Interviewer: The target is 8-oxo-dGTP diphosphatase from Alphaproteobacteria: MFELMRTTKPKRRKSVFVSVLALQGSQEKILLSKRLKGKTFYSFWEFPGGKIENGETAKSALRREVYEELNIRIENTSLIPVAYSSYDHKEARLFIILYFCDRFKGQPKSCEGQKIQWIHLMKIKNLLMPPANKVLTNALENFLILKKPSTRR

The starting minibinder is: MSEEVLKELKKHLKDAFDDFKEYVKKRLKKKLKEAKNPKYAEEALKALDSVEKYANELEDEVAKNPNKFFVGELFLKFHKKIKDAVEKLIEKDK

This is the structural model for those sequences.
Amino acid sequence: MFELMRTTKPKRRKSVFVSVLALQGSQEKILLSKRLKGKTFYSFWEFPGGKIENGETAKSALRREVYEELNIRIENTSLIPVAYSSYDHKEARLFIILYFCDRFKGQPKSCEGQKIQWIHLMKIKNLLMPPANKVLTNALENFLILKKPSTRR
Amino acid sequence: MSEEVLKELKKHLKDAFDDFKEYVKKRLKKKLKEAKNPKYAEEALKALDSVEKYANELEDEVAKNPNKFFVGELFLKFHKKIKDAVEKLIEKDK
């Protein structure tokens, strides 16, 4: 009985839906955010985005989050879904949808103190990123190959 | 996973696959306008049917076993199948 109650609350499986963005700029670079934790030991890179709140779609949440974080505006019709991943966290299960976009209004800037950087696609695999992002990054690479004009092989 | 969470997951996945299907359809139509042989339209439509089939299979697998897989690997297989179909169309147009 008490072994069944190992955790203090049964909410450790709380589900969180997250929408994130692969924003492509010039030279096929993708905009990533680095979590800024003052003097923390951790420097994880992630796709910009956040939690899908009650009453939002994945796209409307993403547009709200990227405006808040980066001061850019993106149209729903410019968002292309690329990948889906799930990841078990101590307090929650994350369901993450990655969208791609190469069309936006405004100039990206750090609105919340996070470091942001345009990073070439081929270098993204070498970044320290949360575990779910490896799947998302692989899917993004395959999507971008699909998007380009074909070449002979 | 609760029934409500599973329903919400299915909704987000269906919305995403519907959007991706429309993107692929637009890309295939653009490629078909450039094609020399119009019978590649039939192969493009078969590719779209495959997209819908794999989307349904992914939704079913998530519903049955939400904790079993990182579903992203299935999404990658989906992208790969579409890429292969498009490359096949281009090869046959030569």

Designer: All structures and binding outcomes here are computed predictions, not measurements.

Interviewer: The first variant edits the binder with D19E, Y23W, K36E and K68P. D19 contacts target K59 and P81, Y23 meets target I80 and F143, and neither lysine makes a lasting contact. Is this a stronger predicted partner than the start?

Designer: Yes, a stronger one, and it becomes the current lead. E19 preserves a salt bridge to target K59, the larger W23 also reaches target L146 and K147, and P68 meets target F95. Added nonpolar contact may help, but no single edit can take the credit.

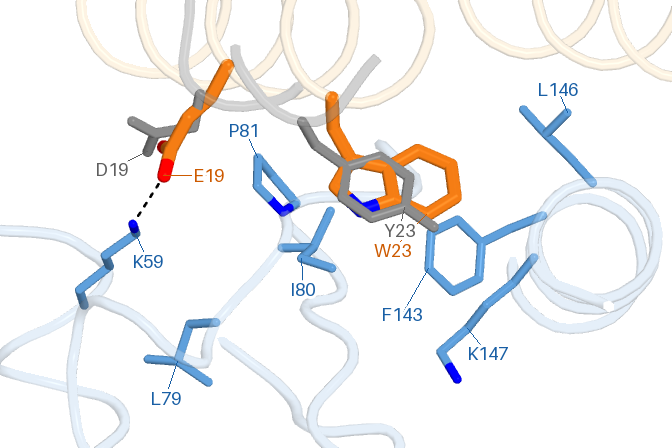
Y23W and D19E, with old side chains gray, new ones orange, and target residues, including K59, F143 and L146, blue. In every panel, a dashed line is a polar contact in that particular model; the text follows the consensus of the predictions, so the two can differ.

Interviewer: Binder H79 hydrogen-bonds to the target's V82 backbone and touches A139 and N142. Does H79M enhance modelled binding?

Designer: No, it is essentially unaltered, so H79 stays. Methionine loses the hydrogen bond but rests against target F143, perhaps an even trade.

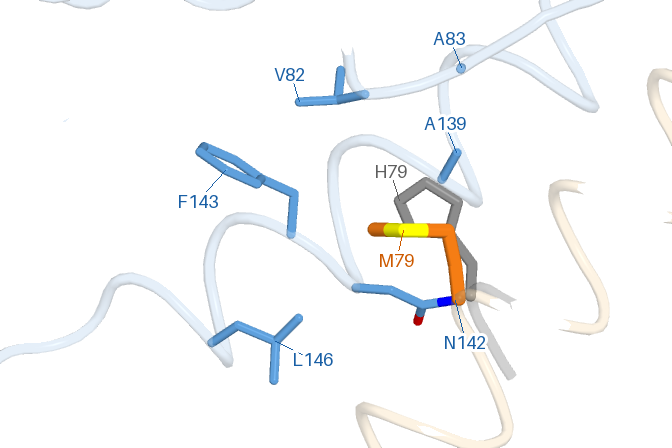
H79M beside target V82, A139, N142 and F143.

Interviewer: Binder E19 pairs with target K59, F69 touches target S86, Y87 and R93, V71 meets target Y84, and V86 meets target I145 and L146. True or false: E19S, F69L, V71T and V86F together strengthen predicted binding.

Designer: False; it gets weaker. S19 hydrogen-bonds to target K59, T71 keeps target Y84, F86 keeps only target L146, and L69 just grazes target S86. Losing the ring at 69 may contribute.

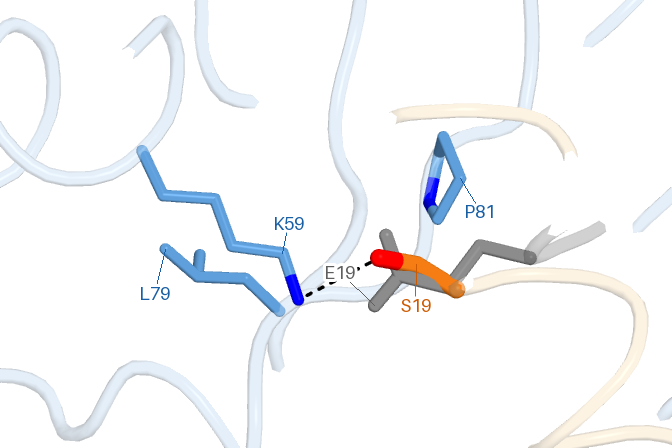
E19S beside target K59, L79 and P81.

Interviewer: Binder W23 spans target I80, F143, L146 and K147. L28 and K80 brush target L146 and N142, and D93 salt-bridges to target R152. In what direction, if any, would W23F, L28F, K80Q and D93G move computed binding?

Designer: Downward. F28 settles against target L146, but F23 reaches only target I80 and F143, while Q80 and G93 make no lasting contact. The smaller ring and missing salt bridge are both plausible costs.

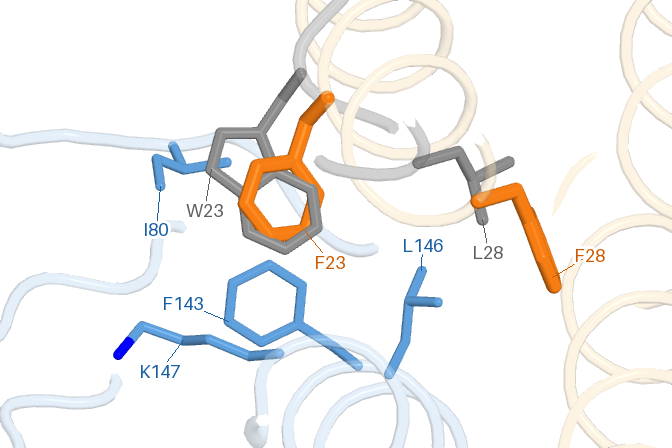
W23F and L28F near target I80, F143, L146 and K147.

Interviewer: Take P68E, F69P, L74I and H79R. Binder P68, F69 and H79 touch the target around F95, Y87 and V82 respectively, while L74 has no regular partner. Is this variant expected to bind more tightly than the current lead?

Designer: No; predicted binding is far weaker. The binder shifts, E68 and R79 only skim the target, and P69 loses contact. Proline at 69 removes a ring and may also distort the third helix.

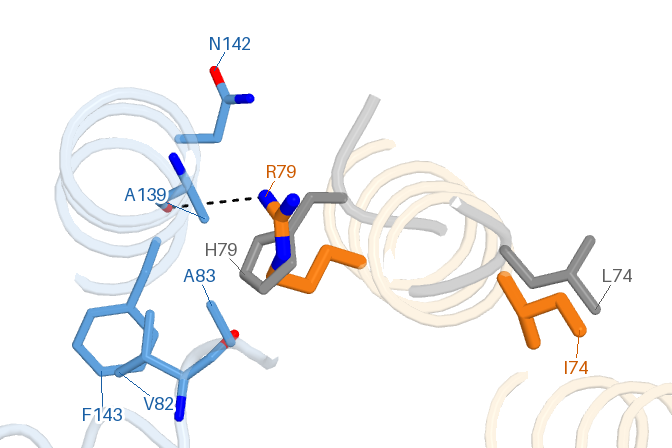
H79R and L74I with target V82, A139 and N142.

Interviewer: Binder E19, P68, F69 and D93 engage target K59, F95, Y87 and R152, among others. Is combining E19S, P68S, F69Y and D93E predicted to be favourable?

Designer: No, strongly unfavourable. Y69 makes a backbone hydrogen bond with target S86, but S68 makes only glancing contacts, and the salt bridges at 19 and 93 disappear. These losses may add up.

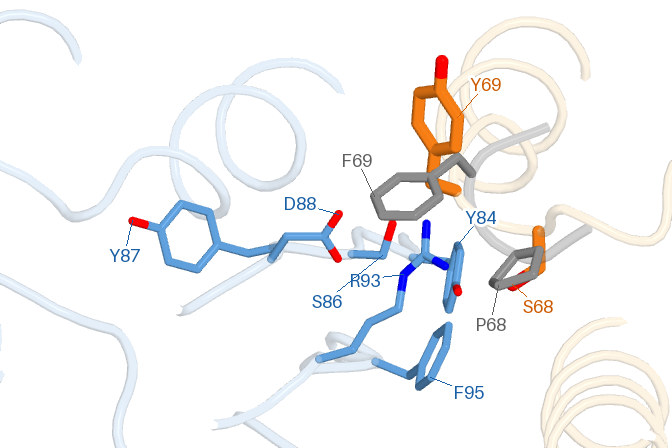
P68S and F69Y near target S86, Y87, R93 and F95.

Interviewer: Binder H12 lies against target F17 and I97, W23 and K31 share target L146, and P68 meets target F95. Do H12D, W23I, K31D and P68I give a stronger predicted partner?

Designer: No, a far weaker one. The binder cannot be placed reliably, so its new contacts are unknown. Aspartates beside nonpolar target residues are one possible cause.

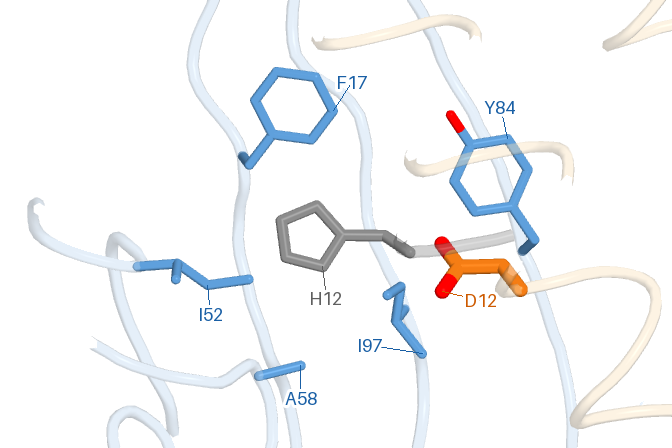
H12D overlaid on the current lead's pose, near target F17, I52 and I97.

Interviewer: Binder F75 rests on the target strand at V82, A83 and Y84. Is computed binding enhanced by F75Y?

Designer: No, greatly diminished. The binder shifts, and Y75 merely brushes target Y84. Tyrosine adds only a hydroxyl, which suggests this spot lacks either the room or a hydrogen-bond partner for it.

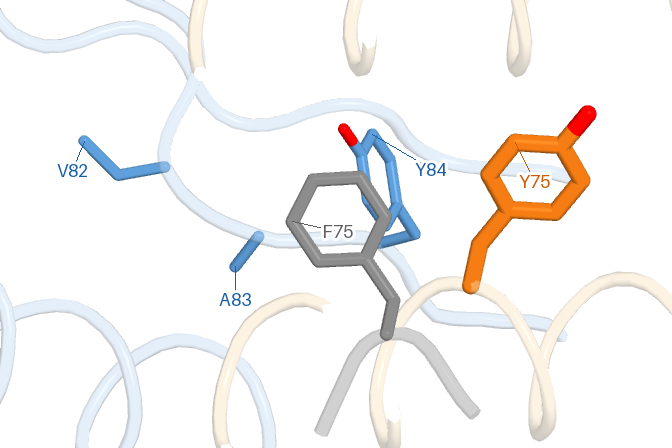
F75Y beside target V82, A83 and Y84.

Interviewer: Binder E19 salt-bridges to target K59 and touches P81. True or false: E19Q strengthens modelled binding.

Designer: False; it is essentially unchanged, and E19 stays. Glutamine hydrogen-bonds to target K59 and still touches P81, so the negative charge appears dispensable.

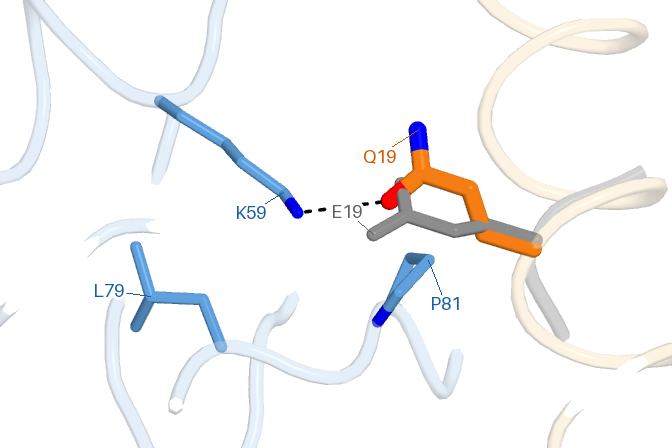
E19Q beside target K59, L79 and P81.

Interviewer: Binder V86 leans on I145 and L146 in a target helix. Which way, if any, would V86F move predicted binding?

Designer: Neither; it stays put, and V86 is retained. F86 touches only target L146, so the extra bulk seems tolerated without adding anything.

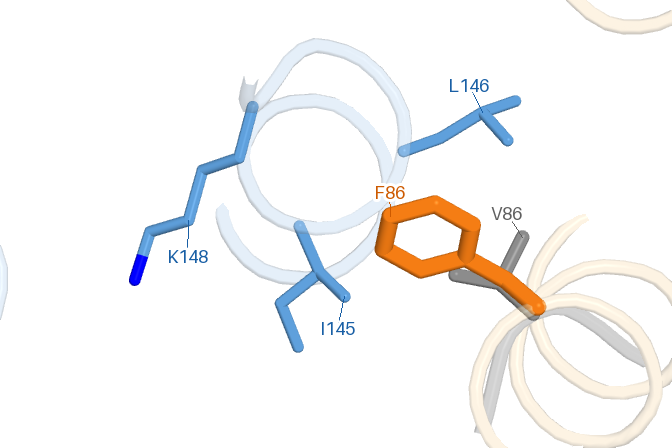
V86F beside target I145, L146 and K148.

Interviewer: Binder E8 touches target F17, L28 grazes target L146, F75 covers target V82 to Y84, and D93 pairs with target R152. With E8Y, L28V, F75V and D93Q, is binding expected to be tighter?

Designer: No; it is predicted to be weaker. Y8 keeps target F17, V28 loses contact, V75 scarcely reaches target Y84, and Q93 moves to target S150 and T151. Valine may be too short at 75, though the other edits cloud that reading.

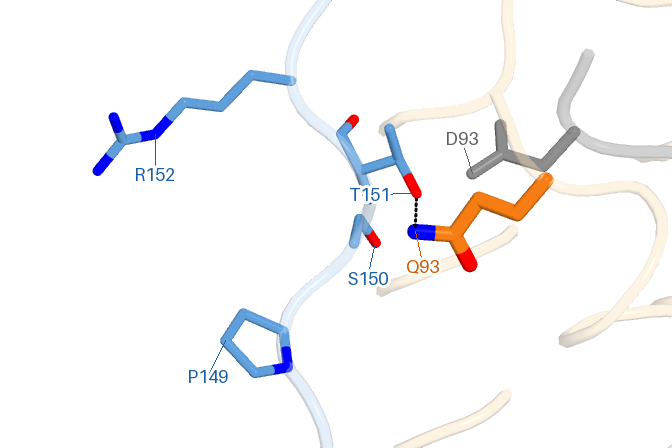
D93Q near target S150, T151 and R152.

Interviewer: Binder H12 sits against target F17 and I97. Is H12F a favourable change for computed binding?

Designer: No, unfavourable. Phenylalanine keeps both neighbours and adds target I52 and A58, while binder F69 loses target Y87. The contacts do not clearly explain the decline.

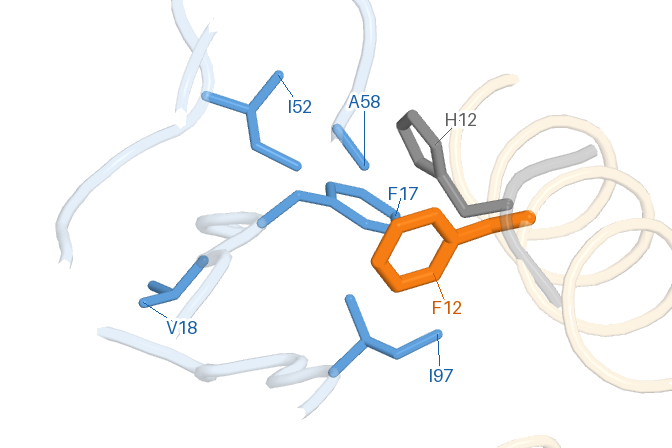
H12F among target F17, I52, A58 and I97.

Interviewer: F20, in the binder's first helix, touches target P81 and F143. Does F20K make a stronger predicted partner than the current lead?

Designer: No, a weaker one. Lysine touches target P81 and V82 and hydrogen-bonds to the latter's backbone, but the binder shifts, losing contacts at its V5, A16 and P68. A charge probably suits this nonpolar patch poorly.

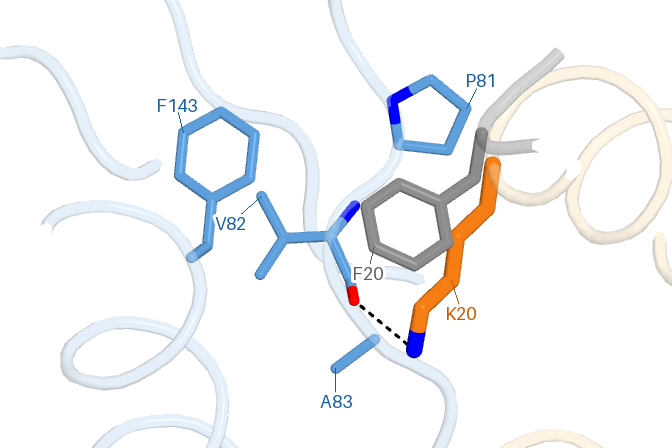
F20K beside target P81, V82 and F143.

Interviewer: Binder K31 and H79 hydrogen-bond to the target backbone at K148 and V82, F69 touches target S86, Y87 and R93, and D93 pairs with target R152. Do K31S, F69G, H79Y and D93G enhance modelled binding?

Designer: No, it is sharply diminished. Y79 lies against target F143 and L146, while S31, G69 and G93 all fall out of contact. Stripping several interface side chains at once is the likely cost.

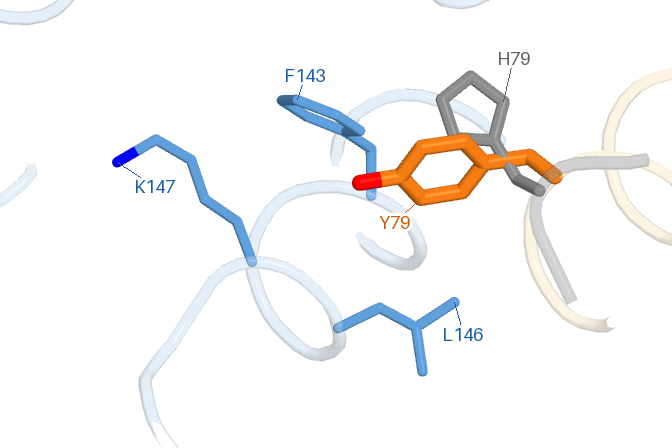
H79Y near target F143, L146 and K147, with the old binder overlaid on the new pose.

Interviewer: Binder L9 nestles among target F17, Y84 and F95, and E19 pairs with target K59. K80 grazes target N142, and K83 touches target N142 and I145. True or false: L9K, E19R, K80S and K83E strengthen predicted binding.

Designer: False; it gets much weaker, and no dependable arrangement emerges. Lysine in an aromatic cluster and arginine facing target K59 could both hurt, but there are no trustworthy contacts to confirm it.

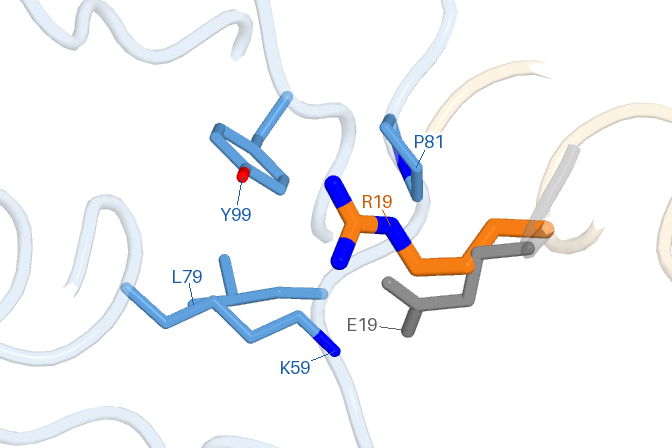
E19R overlaid on the current lead's pose, near target K59, P81 and Y99.

Interviewer: Binder F20 touches target P81 and F143. In what direction, if any, would F20L move computed binding?

Designer: Upward, by a large margin, and this becomes the current lead. L20 fits against target P81 and V82. Binder L13 and A16 gain target I97 and binder H12 gains target T57, although binder V5, P68 and F69 each lose a contact. A smaller side chain that remains nonpolar may let the first helix sit better against the target's strands.

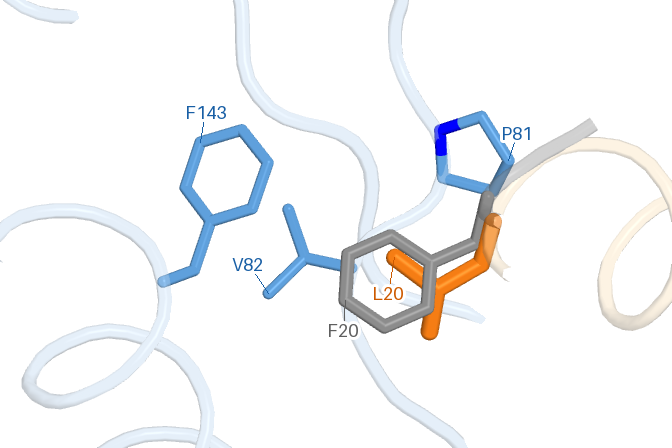
F20L beside target P81, V82 and F143.

Interviewer: E36, in a binder loop, has no lasting target contact. Is the E36H variant expected to bind more tightly than the current lead?

Designer: No; predicted binding is weaker. H36 only skims target S150 and R152. Removing a negative charge near that arginine might matter, but the contacts offer no clear explanation.

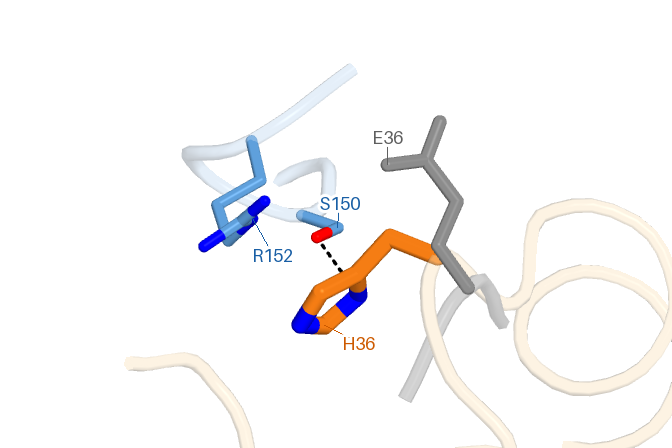
E36H near target S150 and R152.

Interviewer: Which design comes out best overall?

Designer: The one carrying D19E, F20L, Y23W, K36E and K68P, predicted to bind far better than the start: MSEEVLKELKKHLKDAFDELKEWVKKRLKKKLKEAENPKYAEEALKALDSVEKYANELEDEVAKNPNPFFVGELFLKFHKKIKDAVEKLIEKDK

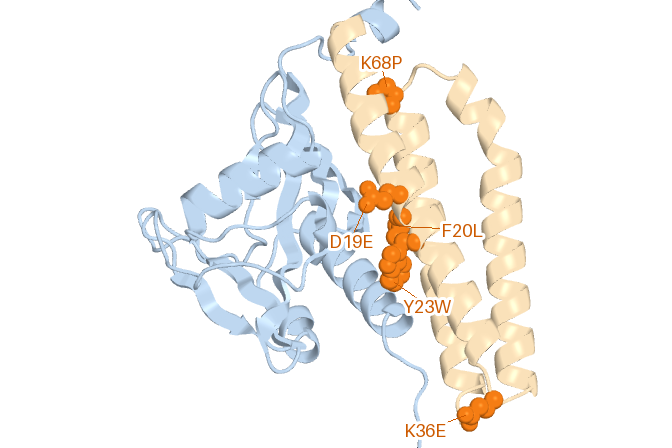
The final complex, with the target pale blue, the binder pale orange and side chains that differ from the start as orange spheres.

Interviewer: What does this target want from a binder?

Designer: The predictions favour two helices covering its nonpolar strands and neighbouring helix. On the binder's first helix, L9, L13 and A16 cover target F17, Y84, F95 and I97. The clearest preference is a medium-sized nonpolar side chain at 20, where leucine beats phenylalanine and lysine. W23 spans target I80, F143 and L146, though its benefit is never isolated, and R27 and K31 hydrogen-bond to the nearby target backbone. Position 19 accepts glutamate or glutamine opposite target K59.

On the binder's third helix, the predictions favour phenylalanine at 75, against target A83 and Y84, and more tentatively at 69. Position 79 tolerates methionine, and 86 tolerates phenylalanine. They argue against a hydroxyl at 75, lysine at 20, histidine at 36 and phenylalanine at 12, where touching more of the target still gives weaker predicted binding.